Nanobody variants against a DUF6881 domain-containing protein

The target was a DUF6881 domain-containing protein from Nostocales.

Target sequence: MLLSKTKFKQYCKWFWDESLGGEYDAWGTSTYFLEIGNNRYPIRQIEVYENGNVLFYDSSHCADNYGMLCDKPIQEEDIQEFEINESEFEQVWNTKIPINR

Starting nanobody, numbered sequentially: EVQVVESGGGLVQPGGSLRLSCAASGFGFSIADYAIGWYRQAPGNQHERVAIISSRGNTYYPDSVKGRFTISRDNAKNTGYLQMNSLKSEDTAVYYCATTEYFGAFVSESYWGQGTQVTVSS

The two are predicted to dock like this:
Amino acid sequence: MLLSKTKFKQYCKWFWDESLGGEYDAWGTSTYFLEIGNNRYPIRQIEVYENGNVLFYDSSHCADNYGMLCDKPIQEEDIQEFEINESEFEQVWNTKIPINR
Amino acid sequence: EVQVVESGGGLVQPGGSLRLSCAASGFGFSIADYAIGWYRQAPGNQHERVAIISSRGNTYYPDSVKGRFTISRDNAKNTGYLQMNSLKSEDTAVYYCATTEYFGAFVSESYWGQGTQVTVSS
């Protein structure tokens, strides 16, 4: 029997192939990157839009006029299906320039 | 079907206070899984978010209302609240409540009320 590893942080990425609607129609499709902390709650969130807009959220900036850091636990099967490496998340976090500070 | 109804608006003098309520109803509907947001719109202006509270109780306020407005929730009563203190004439607007379900980072559902008028005038 293989013991499952306990992970402190996990990283996910998924793509929304439709616009979010309304004012976001001009922004286009989006790609979401999440850093998942304890109890499967996101602790950092990146949203990259087709038009080039980027939004960052973390504990010091968890909400604004655009949206908010996800406040629900991410289901474990979604984490496993959409998991990415820490390096891919960090590349985006460190190189993209958000419009929401 | 889900309904959201704001109440508690009215006419108040500058420096006064109002408490808005955001009552949600519907078979099987509970705000416990939703963020609650308060928004306002004055004629000729865009919607402005003035407060949001997550399902976990985290809050956000823009600088224009920070320190004067307080959002809260009572999940047992299926109701959110906005306490507005030290009101100013620029707070005059129609105030809307919305309950929003997030699925990951994606907004999957939002339910909006019809709005309640707040007028701050001497």
């Amino acid at each position: 029997m293989l013991l499952s590893k306990t992970k402190f942080k996990q990283y996910c990425k998924w793509f929304w192939d439709e616009s979010l609607g309304g004012e976001y129609d001009a922004w286009g499709t989006s790609t979401y990157f999440l850093e998942i902390g304890n109890n499967r709650y996101p602790i950092r969130q990146i949203e990259v839009y087709e038009n080039g807009n980027v939004l960052f959220y973390d504990s010091s900036h968890c909400a604004d006029n655009y949206g908010m850091l996800c406040d629900k636990p991410i289901q474990e099967e979604d984490i496993q299906e959409f998991e990415i490496n820490e390096s891919e998340f960090e590349q985006v976090w460190n190189t993209k320039i958000p419009i929401n500070r | 079907e889900v309904q959201v109804v704001e109440s508690g608006g009215g006419l108040v003098q500058p420096g006064g206070s109002l408490r808005l309520s955001c009552a949600a109803s519907g078979f099987g509907f509970s705000i416990a899984d939703y963020a609650i947001g308060w928004y306002r719109q004055a004629p000729g202006n865009q919607h402005e978010r003035v407060a949001i509270i997550s399902s976990r109780g985290n809050t956000y306020y823009p600088d224009s209302v920070k320190g004067r407005f307080t959002i809260s929730r009572d999940n047992a009563k299926n109701t959110g609240y906005l306490q507005m203190n030290s009101l100013k004439s620029e707070d005059t607007a129609v105030y809307y409540c919305a309950t929003t379900e997030y699925f990951g980072a994606f907004v999957s559902e939002s339910y909006w009320g019809q709005g309640t008028q707040v007028t701050v005038s001497s």

All structures and binding outcomes were predicted by computation, and none was checked by experiment.

1. The first trial made Ala35→Leu, Arg56→Lys and Tyr102→Gln in the nanobody. Ala35 and Tyr102 had rested on target Met68, and Arg56 on target Tyr41. Predicted binding was reduced, so the starting design remained the baseline. No reliable pose emerged to explain the loss.

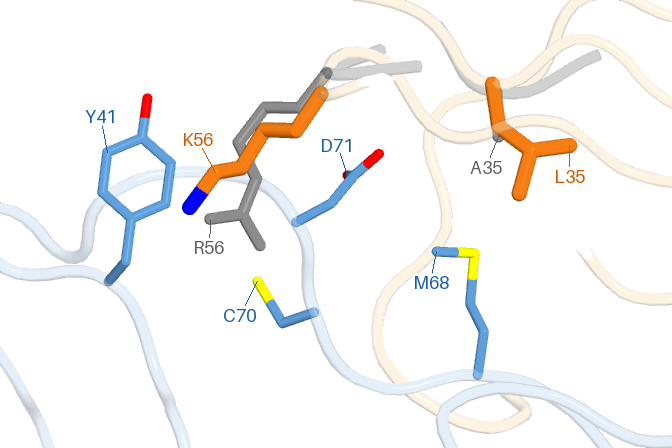
Arg56→Lys and Ala35→Leu near target Tyr41 and Met68, with old side chains gray, new ones orange and target residues blue. In every panel, a dashed line is a polar contact in that particular model; the text counts only contacts that most of the models share.

2. Next came Ala35→Ser, Ser55→Thr, Phe106→Arg and Ser108→Leu. Ala35 had touched target Met68, Ser55 had hydrogen-bonded to target Asp71, Phe106 had lain against target Trp16 and Leu20, and Ser108 had lacked a steady partner. The result was a far tighter predicted binder and became the baseline. Ser35 and Thr55 kept their partners, while Leu108 grazed target Trp16. Arg106 preserved the packing and added hydrogen bonds to the backbone of target Glu18 and Ser19, and binder Phe103 gained packing against target Trp16 and Tyr32. Arginine's aliphatic stem and polar tip plausibly suited this hydrophobic patch beside a loop, though its contribution was not isolated.

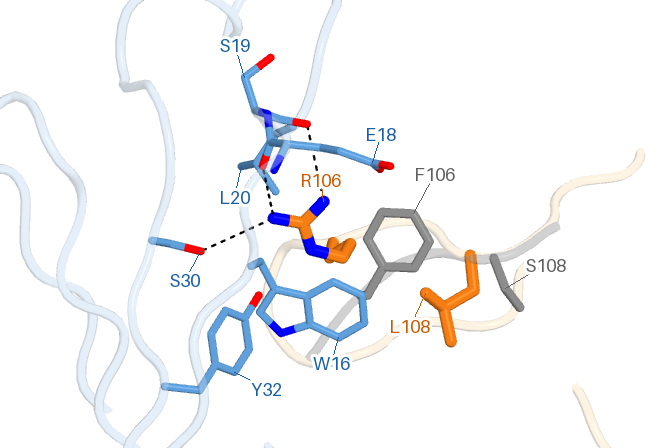
Phe106→Arg and Ser108→Leu near target Trp16, Glu18, Ser19 and Leu20, with the old binder superposed on the new pose.

3. Ser35→Ala, Ser54→Tyr and Asn58→Asp replaced residues touching target Met68, Asp71 and Cys62, respectively. The modelled interaction was reinforced, and this variant became the baseline. Tyr54 lay against target Ala63, Gly67 and Met68 and hydrogen-bonded to the backbone of target Asp64 and Gly67. Asp58 touched target Ala63, while Ala35 had no steady contact. The tyrosine's fit along this loop may have outweighed losses nearby, including a backbone hydrogen bond from binder Thr55.

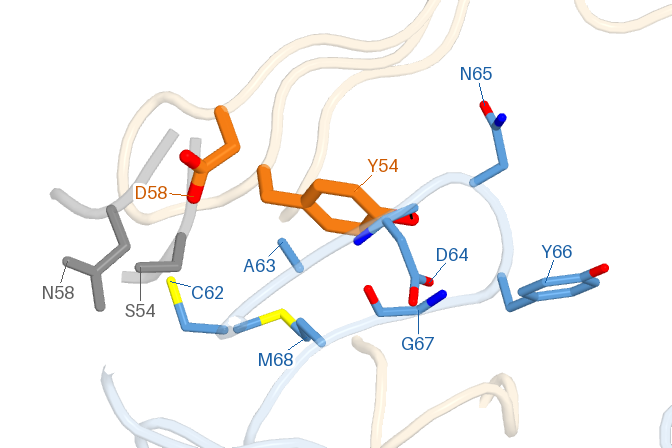
Ser54→Tyr and Asn58→Asp beside target residues Cys62 through Met68.

4. Tyr54→Ser, Phe103→Leu, Ala105→Arg and Arg106→Gly came together. Tyr54 had held the target loop around Gly67, Phe103 had sat among target Trp14, Trp16, Tyr32 and Leu34, Ala105 had touched target Tyr66, and Arg106 had covered target Trp16 and Leu20. Computationally, the variant bound far less favorably than the baseline. It could not be placed reliably, perhaps because several anchoring side chains shrank at once.

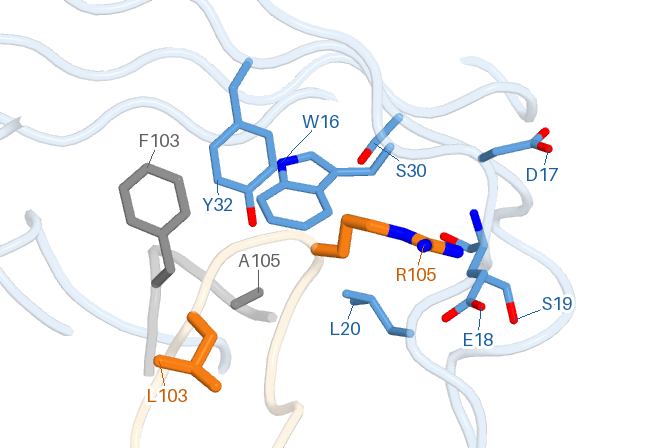
Ala105→Arg and Phe103→Leu, superposed on the earlier pose, near target Trp16, Leu20 and Tyr32.

5. The substitutions were Arg56→Ile, Tyr61→Asn, Gly104→Ser and Arg106→Val. Arg56, Gly104 and Arg106 had hydrogen-bonded to the target backbone at Leu69, Met68 and Glu18, respectively, while Tyr61 had brushed target Asn65. Expected affinity was much lower. No dependable pose resulted, but isoleucine and valine cannot supply arginine's side-chain hydrogen bonds, which may have mattered.

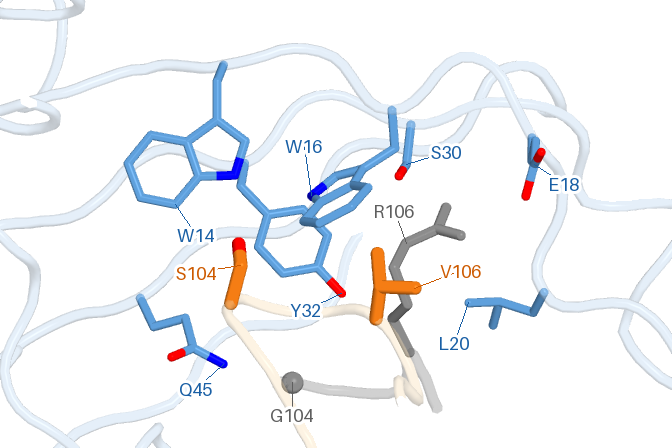
Arg106→Val and Gly104→Ser, superposed on the earlier pose, near target Trp16, Glu18 and Tyr32.

6. This trial combined Thr55→His, Asp58→Leu and Tyr60→His. Thr55 had hydrogen-bonded to target Asp71, Asp58 had touched target Ala63, and Tyr60 had lain along target Ala63 through Asn65. Predicted binding was greatly reduced. The pose was uncertain, so a disturbed fit of CDR2 was only a possible cause.

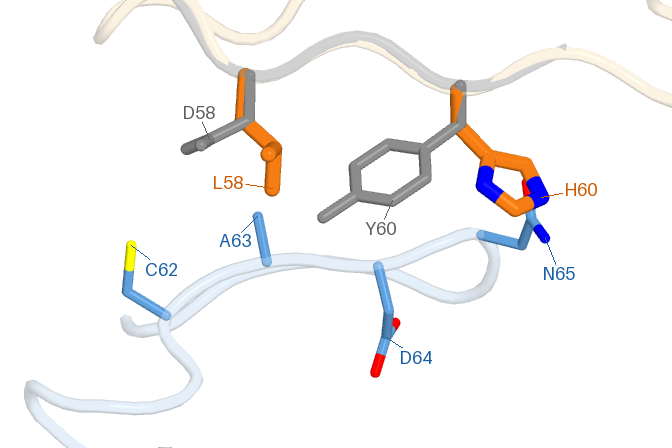
Tyr60→His and Asp58→Leu, superposed on the earlier pose, beside target Cys62 through Asn65.

7. Thr55→Tyr and Tyr61→Glu accompanied Gly104→Leu and Ala105→Trp. Thr55 had bonded to target Asp71 and Tyr61 had grazed target Asn65, while the backbones of Gly104 and Ala105 had bonded to target Met68 and Glu47. The result was a far looser predicted binder than the baseline, with no convincing pose. Bulky side chains may have prevented the close approach that those backbone hydrogen bonds required.

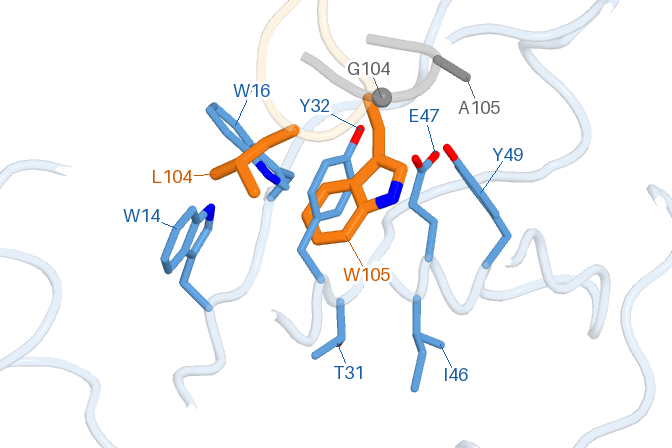
Ala105→Trp and Gly104→Leu, superposed on the earlier pose, near target Tyr32, Glu47 and Tyr49.

8. Asp58→Ser, Glu101→Asp and Ala105→Arg followed. Asp58 had touched target Ala63, Glu101 had formed a salt bridge with target Lys72, and Ala105 had contacted target Glu47 and Tyr66. The modelled interaction was severely undermined. Asp101 kept the bridge, Ser58 lost steady contact, and Arg105 hydrogen-bonded to target Tyr24, Tyr49 and Tyr66. Binder Tyr54, however, lost its bonds to the target backbone, suggesting that the new contacts came at a cost elsewhere.

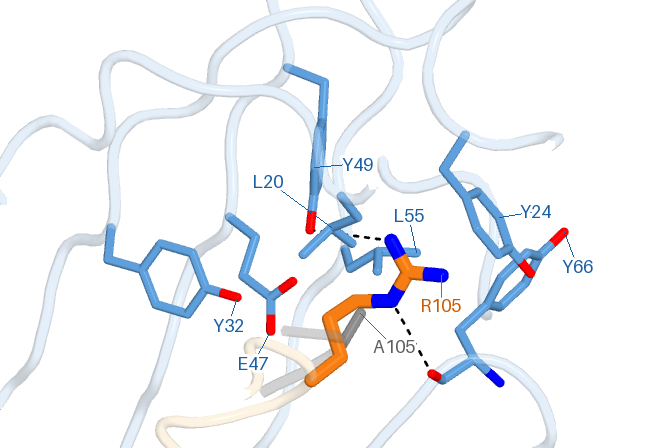
Ala105→Arg among target Tyr24, Glu47, Tyr49 and Tyr66.

9. Asp33→Gly was combined with Phe103→Leu and Arg106→Gly. Asp33 had scarcely reached target Lys72, whereas Phe103 and Arg106 had packed around target Trp16. Computationally, binding was far less favorable than the baseline's. Gly33 gained a backbone bond to target Lys72, but Leu103 no longer reached target Trp16, Leu34 or Ile74, and Gly106 kept only its backbone bond to target Tyr32. Lost side-chain contacts seemed the likely cause.

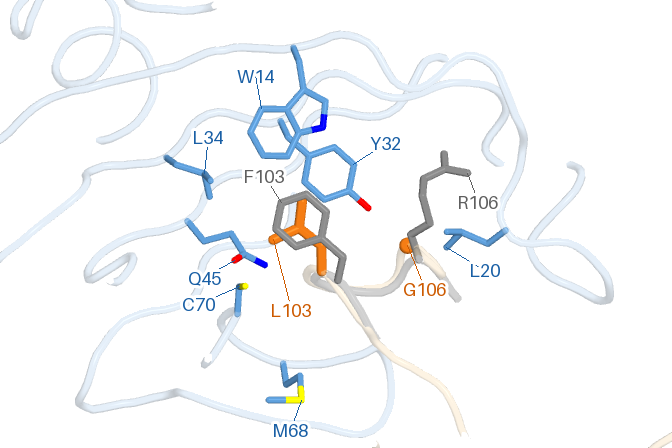
Phe103→Leu and Arg106→Gly near target Trp14, Leu20, Tyr32 and Leu34.

10. This trial made Arg56→Tyr, Tyr61→Trp, Phe103→Leu and Gly104→His. On the target, Arg56 had contacted Leu69 and Asp71, Tyr61 had skimmed Asn65, Phe103 had occupied the aromatic cluster, and Gly104 had bonded to Met68. Expected affinity was much lower. No pose was trustworthy, though reduced packing at binder position 103 and crowding at 104 were plausible contributors.

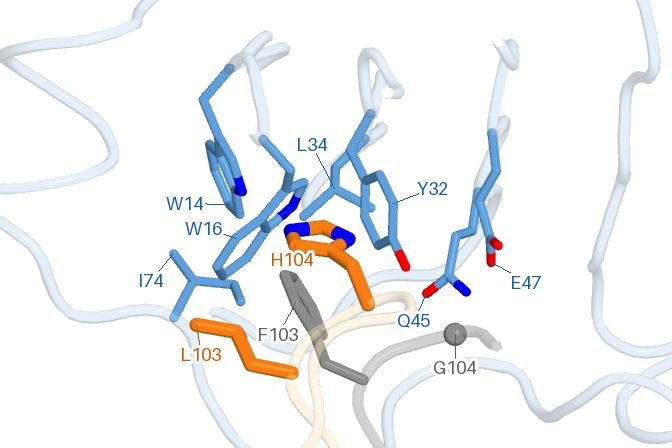
Phe103→Leu and Gly104→His, superposed on the earlier pose, near target Trp14, Trp16 and Tyr32.

11. Thr55→Asn, Tyr60→Met and Phe103→Trp replaced the partners of target Asp71, the Ala63 loop and the aromatic cluster, respectively. Predicted binding was reduced. Asn55 kept its hydrogen bond, and Met60 kept the packing but lost tyrosine's bond to the backbone of target Ala63. Trp103 stayed in the cluster without reaching target Leu34 or Ile74, so the larger ring may have fitted less well.

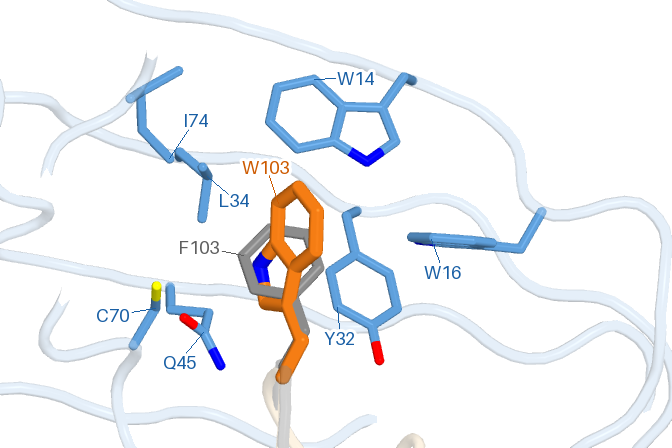
Phe103→Trp among target Trp14, Trp16, Tyr32, Leu34 and Ile74.

12. Arg56→Asn joined Phe103→Leu, Ala105→Arg and Arg106→Gly. Arg56 had bonded to target Leu69, Phe103 and Arg106 to target Tyr32, and Ala105 to target Glu47. The variant was predicted to bind far more loosely than the baseline. The pose shifted: Arg105 formed a salt bridge with target Asp78, the other new residues made only glancing contacts, and binder Gly104 lost its backbone bond. The bridge apparently could not replace the original anchoring.

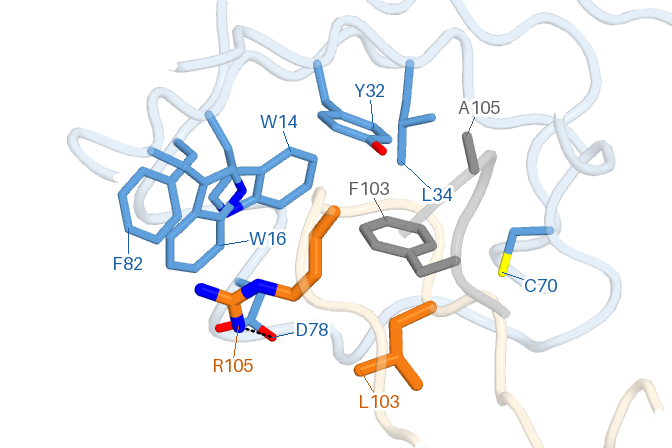
Phe103→Leu and Ala105→Arg near target Trp14, Cys70 and Asp78.

13. Next were Thr55→Arg, Phe103→Ile, Gly104→Arg and Leu108→Val. Thr55 and Gly104 had bonded to target Asp71 and Met68, Phe103 had filled the aromatic cluster, and Leu108 had brushed target Trp16. The modelled interaction was greatly weakened. In a shifted pose, Arg55 touched target Lys72, Ile103 packed only against target Trp16, and Val108 had no steady partner. Arg104 lay by target Trp14 and Asp78, perhaps because the glycine's site had no room for it.

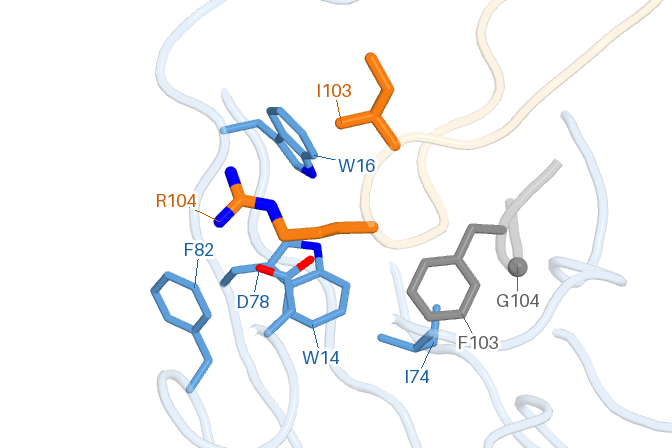
Gly104→Arg and Phe103→Ile near target Trp14, Trp16 and Asp78, with the old binder superposed on the new pose.

14. Thr55→Arg, Arg56→Val and Arg106→Trp replaced side chains hydrogen-bonded to target Asp71, to target Leu69, and to target Glu18 and Ser30, respectively. Computationally, the variant bound much less favorably than the baseline. Losing those polar contacts may have contributed, but no settled pose was available to show it.

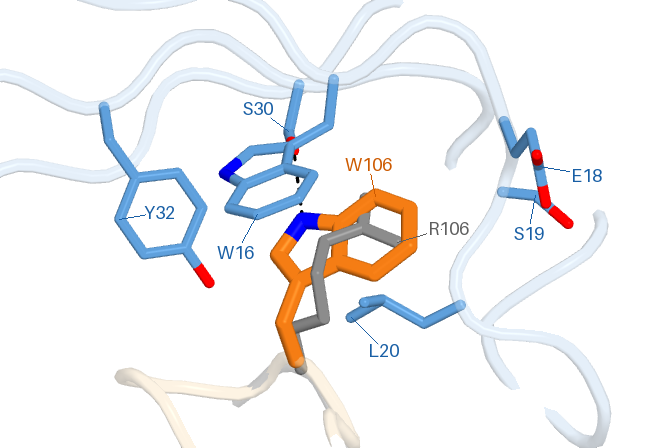
Arg106→Trp near target Trp16, Glu18, Leu20 and Ser30.

15. Asp33→Gln, Tyr60→Gln, Glu101→Met and Arg106→Trp were tested together. Asp33 had grazed target Lys72 and Glu101 had paired with it, while Tyr60 and Arg106 had bonded to target Ala63 and Glu18. Expected affinity was far lower, and the pose was unresolved. Methionine could not preserve the salt bridge, although that was only one possible cause.

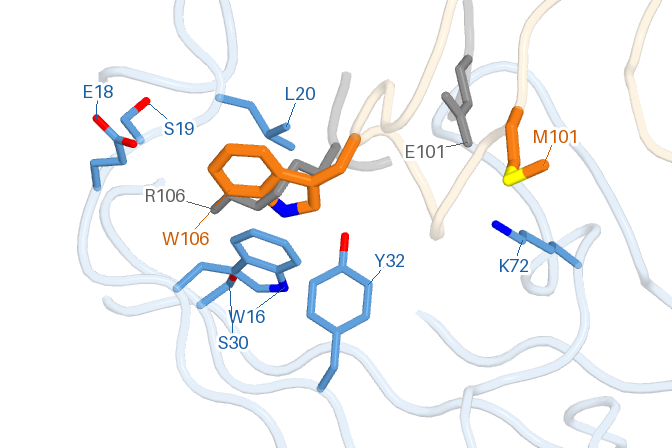
Arg106→Trp and Glu101→Met with target Trp16, Glu18, Leu20 and Lys72.

16. Tyr54→Ser, Glu101→Asp and Ala105→Arg replaced residues contacting the target's Gly67 loop, Lys72 and Tyr66, respectively. Predicted binding was greatly reduced. Asp101 retained the salt bridge and Arg105 reached target Tyr24 and Trp27, but Ser54 packed only against target Asp71. As in trial 8, the arginine's added contacts apparently failed to offset a poorer hold on the target loop.

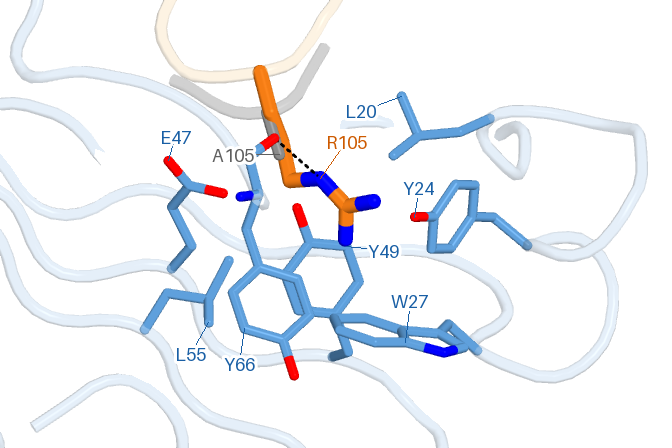
Ala105→Arg among target Tyr24, Trp27, Glu47 and Tyr66.

The best design was the trial 3 variant, which differed from the start by Ser54→Tyr, Ser55→Thr, Asn58→Asp, Phe106→Arg and Ser108→Leu. It ranked far above the start, and its interface was predicted with moderate confidence.

Final sequence: EVQVVESGGGLVQPGGSLRLSCAASGFGFSIADYAIGWYRQAPGNQHERVAIIYTRGDTYYPDSVKGRFTISRDNAKNTGYLQMNSLKSEDTAVYYCATTEYFGARVLESYWGQGTQVTVSS

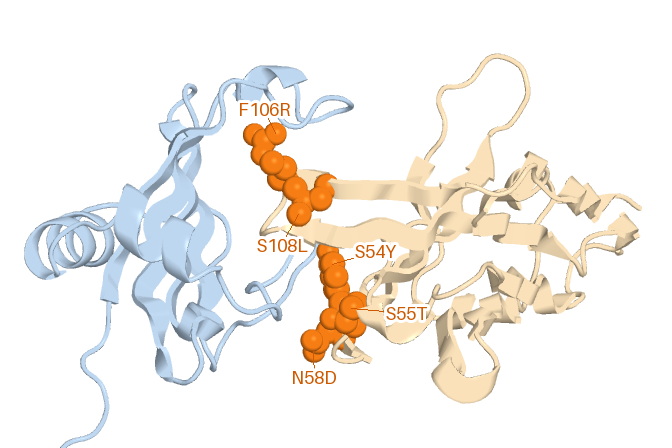
The whole final complex, with the target pale blue, the binder pale orange and side chains differing from the start as orange spheres.

The predictions favored a binder that combined hydrophobic packing with hydrogen bonds to the target's loop backbones, though every trial changed several positions, so individual preferences were inferred. In CDR3, they favored Phe103 among target Trp14, Trp16, Tyr32 and Leu34, small residues at 104 and 105 bonding through their backbones, and Arg106 providing both packing and polar contacts. Acidic Glu101 paired with target Lys72. In CDR2, they favored tyrosines at 54 and 60 along target Ala63 through Met68, a small hydroxyl side chain at 55 facing target Asp71, and Arg56 reaching the backbone of target Leu69. They disfavored variants that enlarged binder positions 104 or 105 or replaced Tyr54, Phe103 or Arg106, even when new contacts appeared.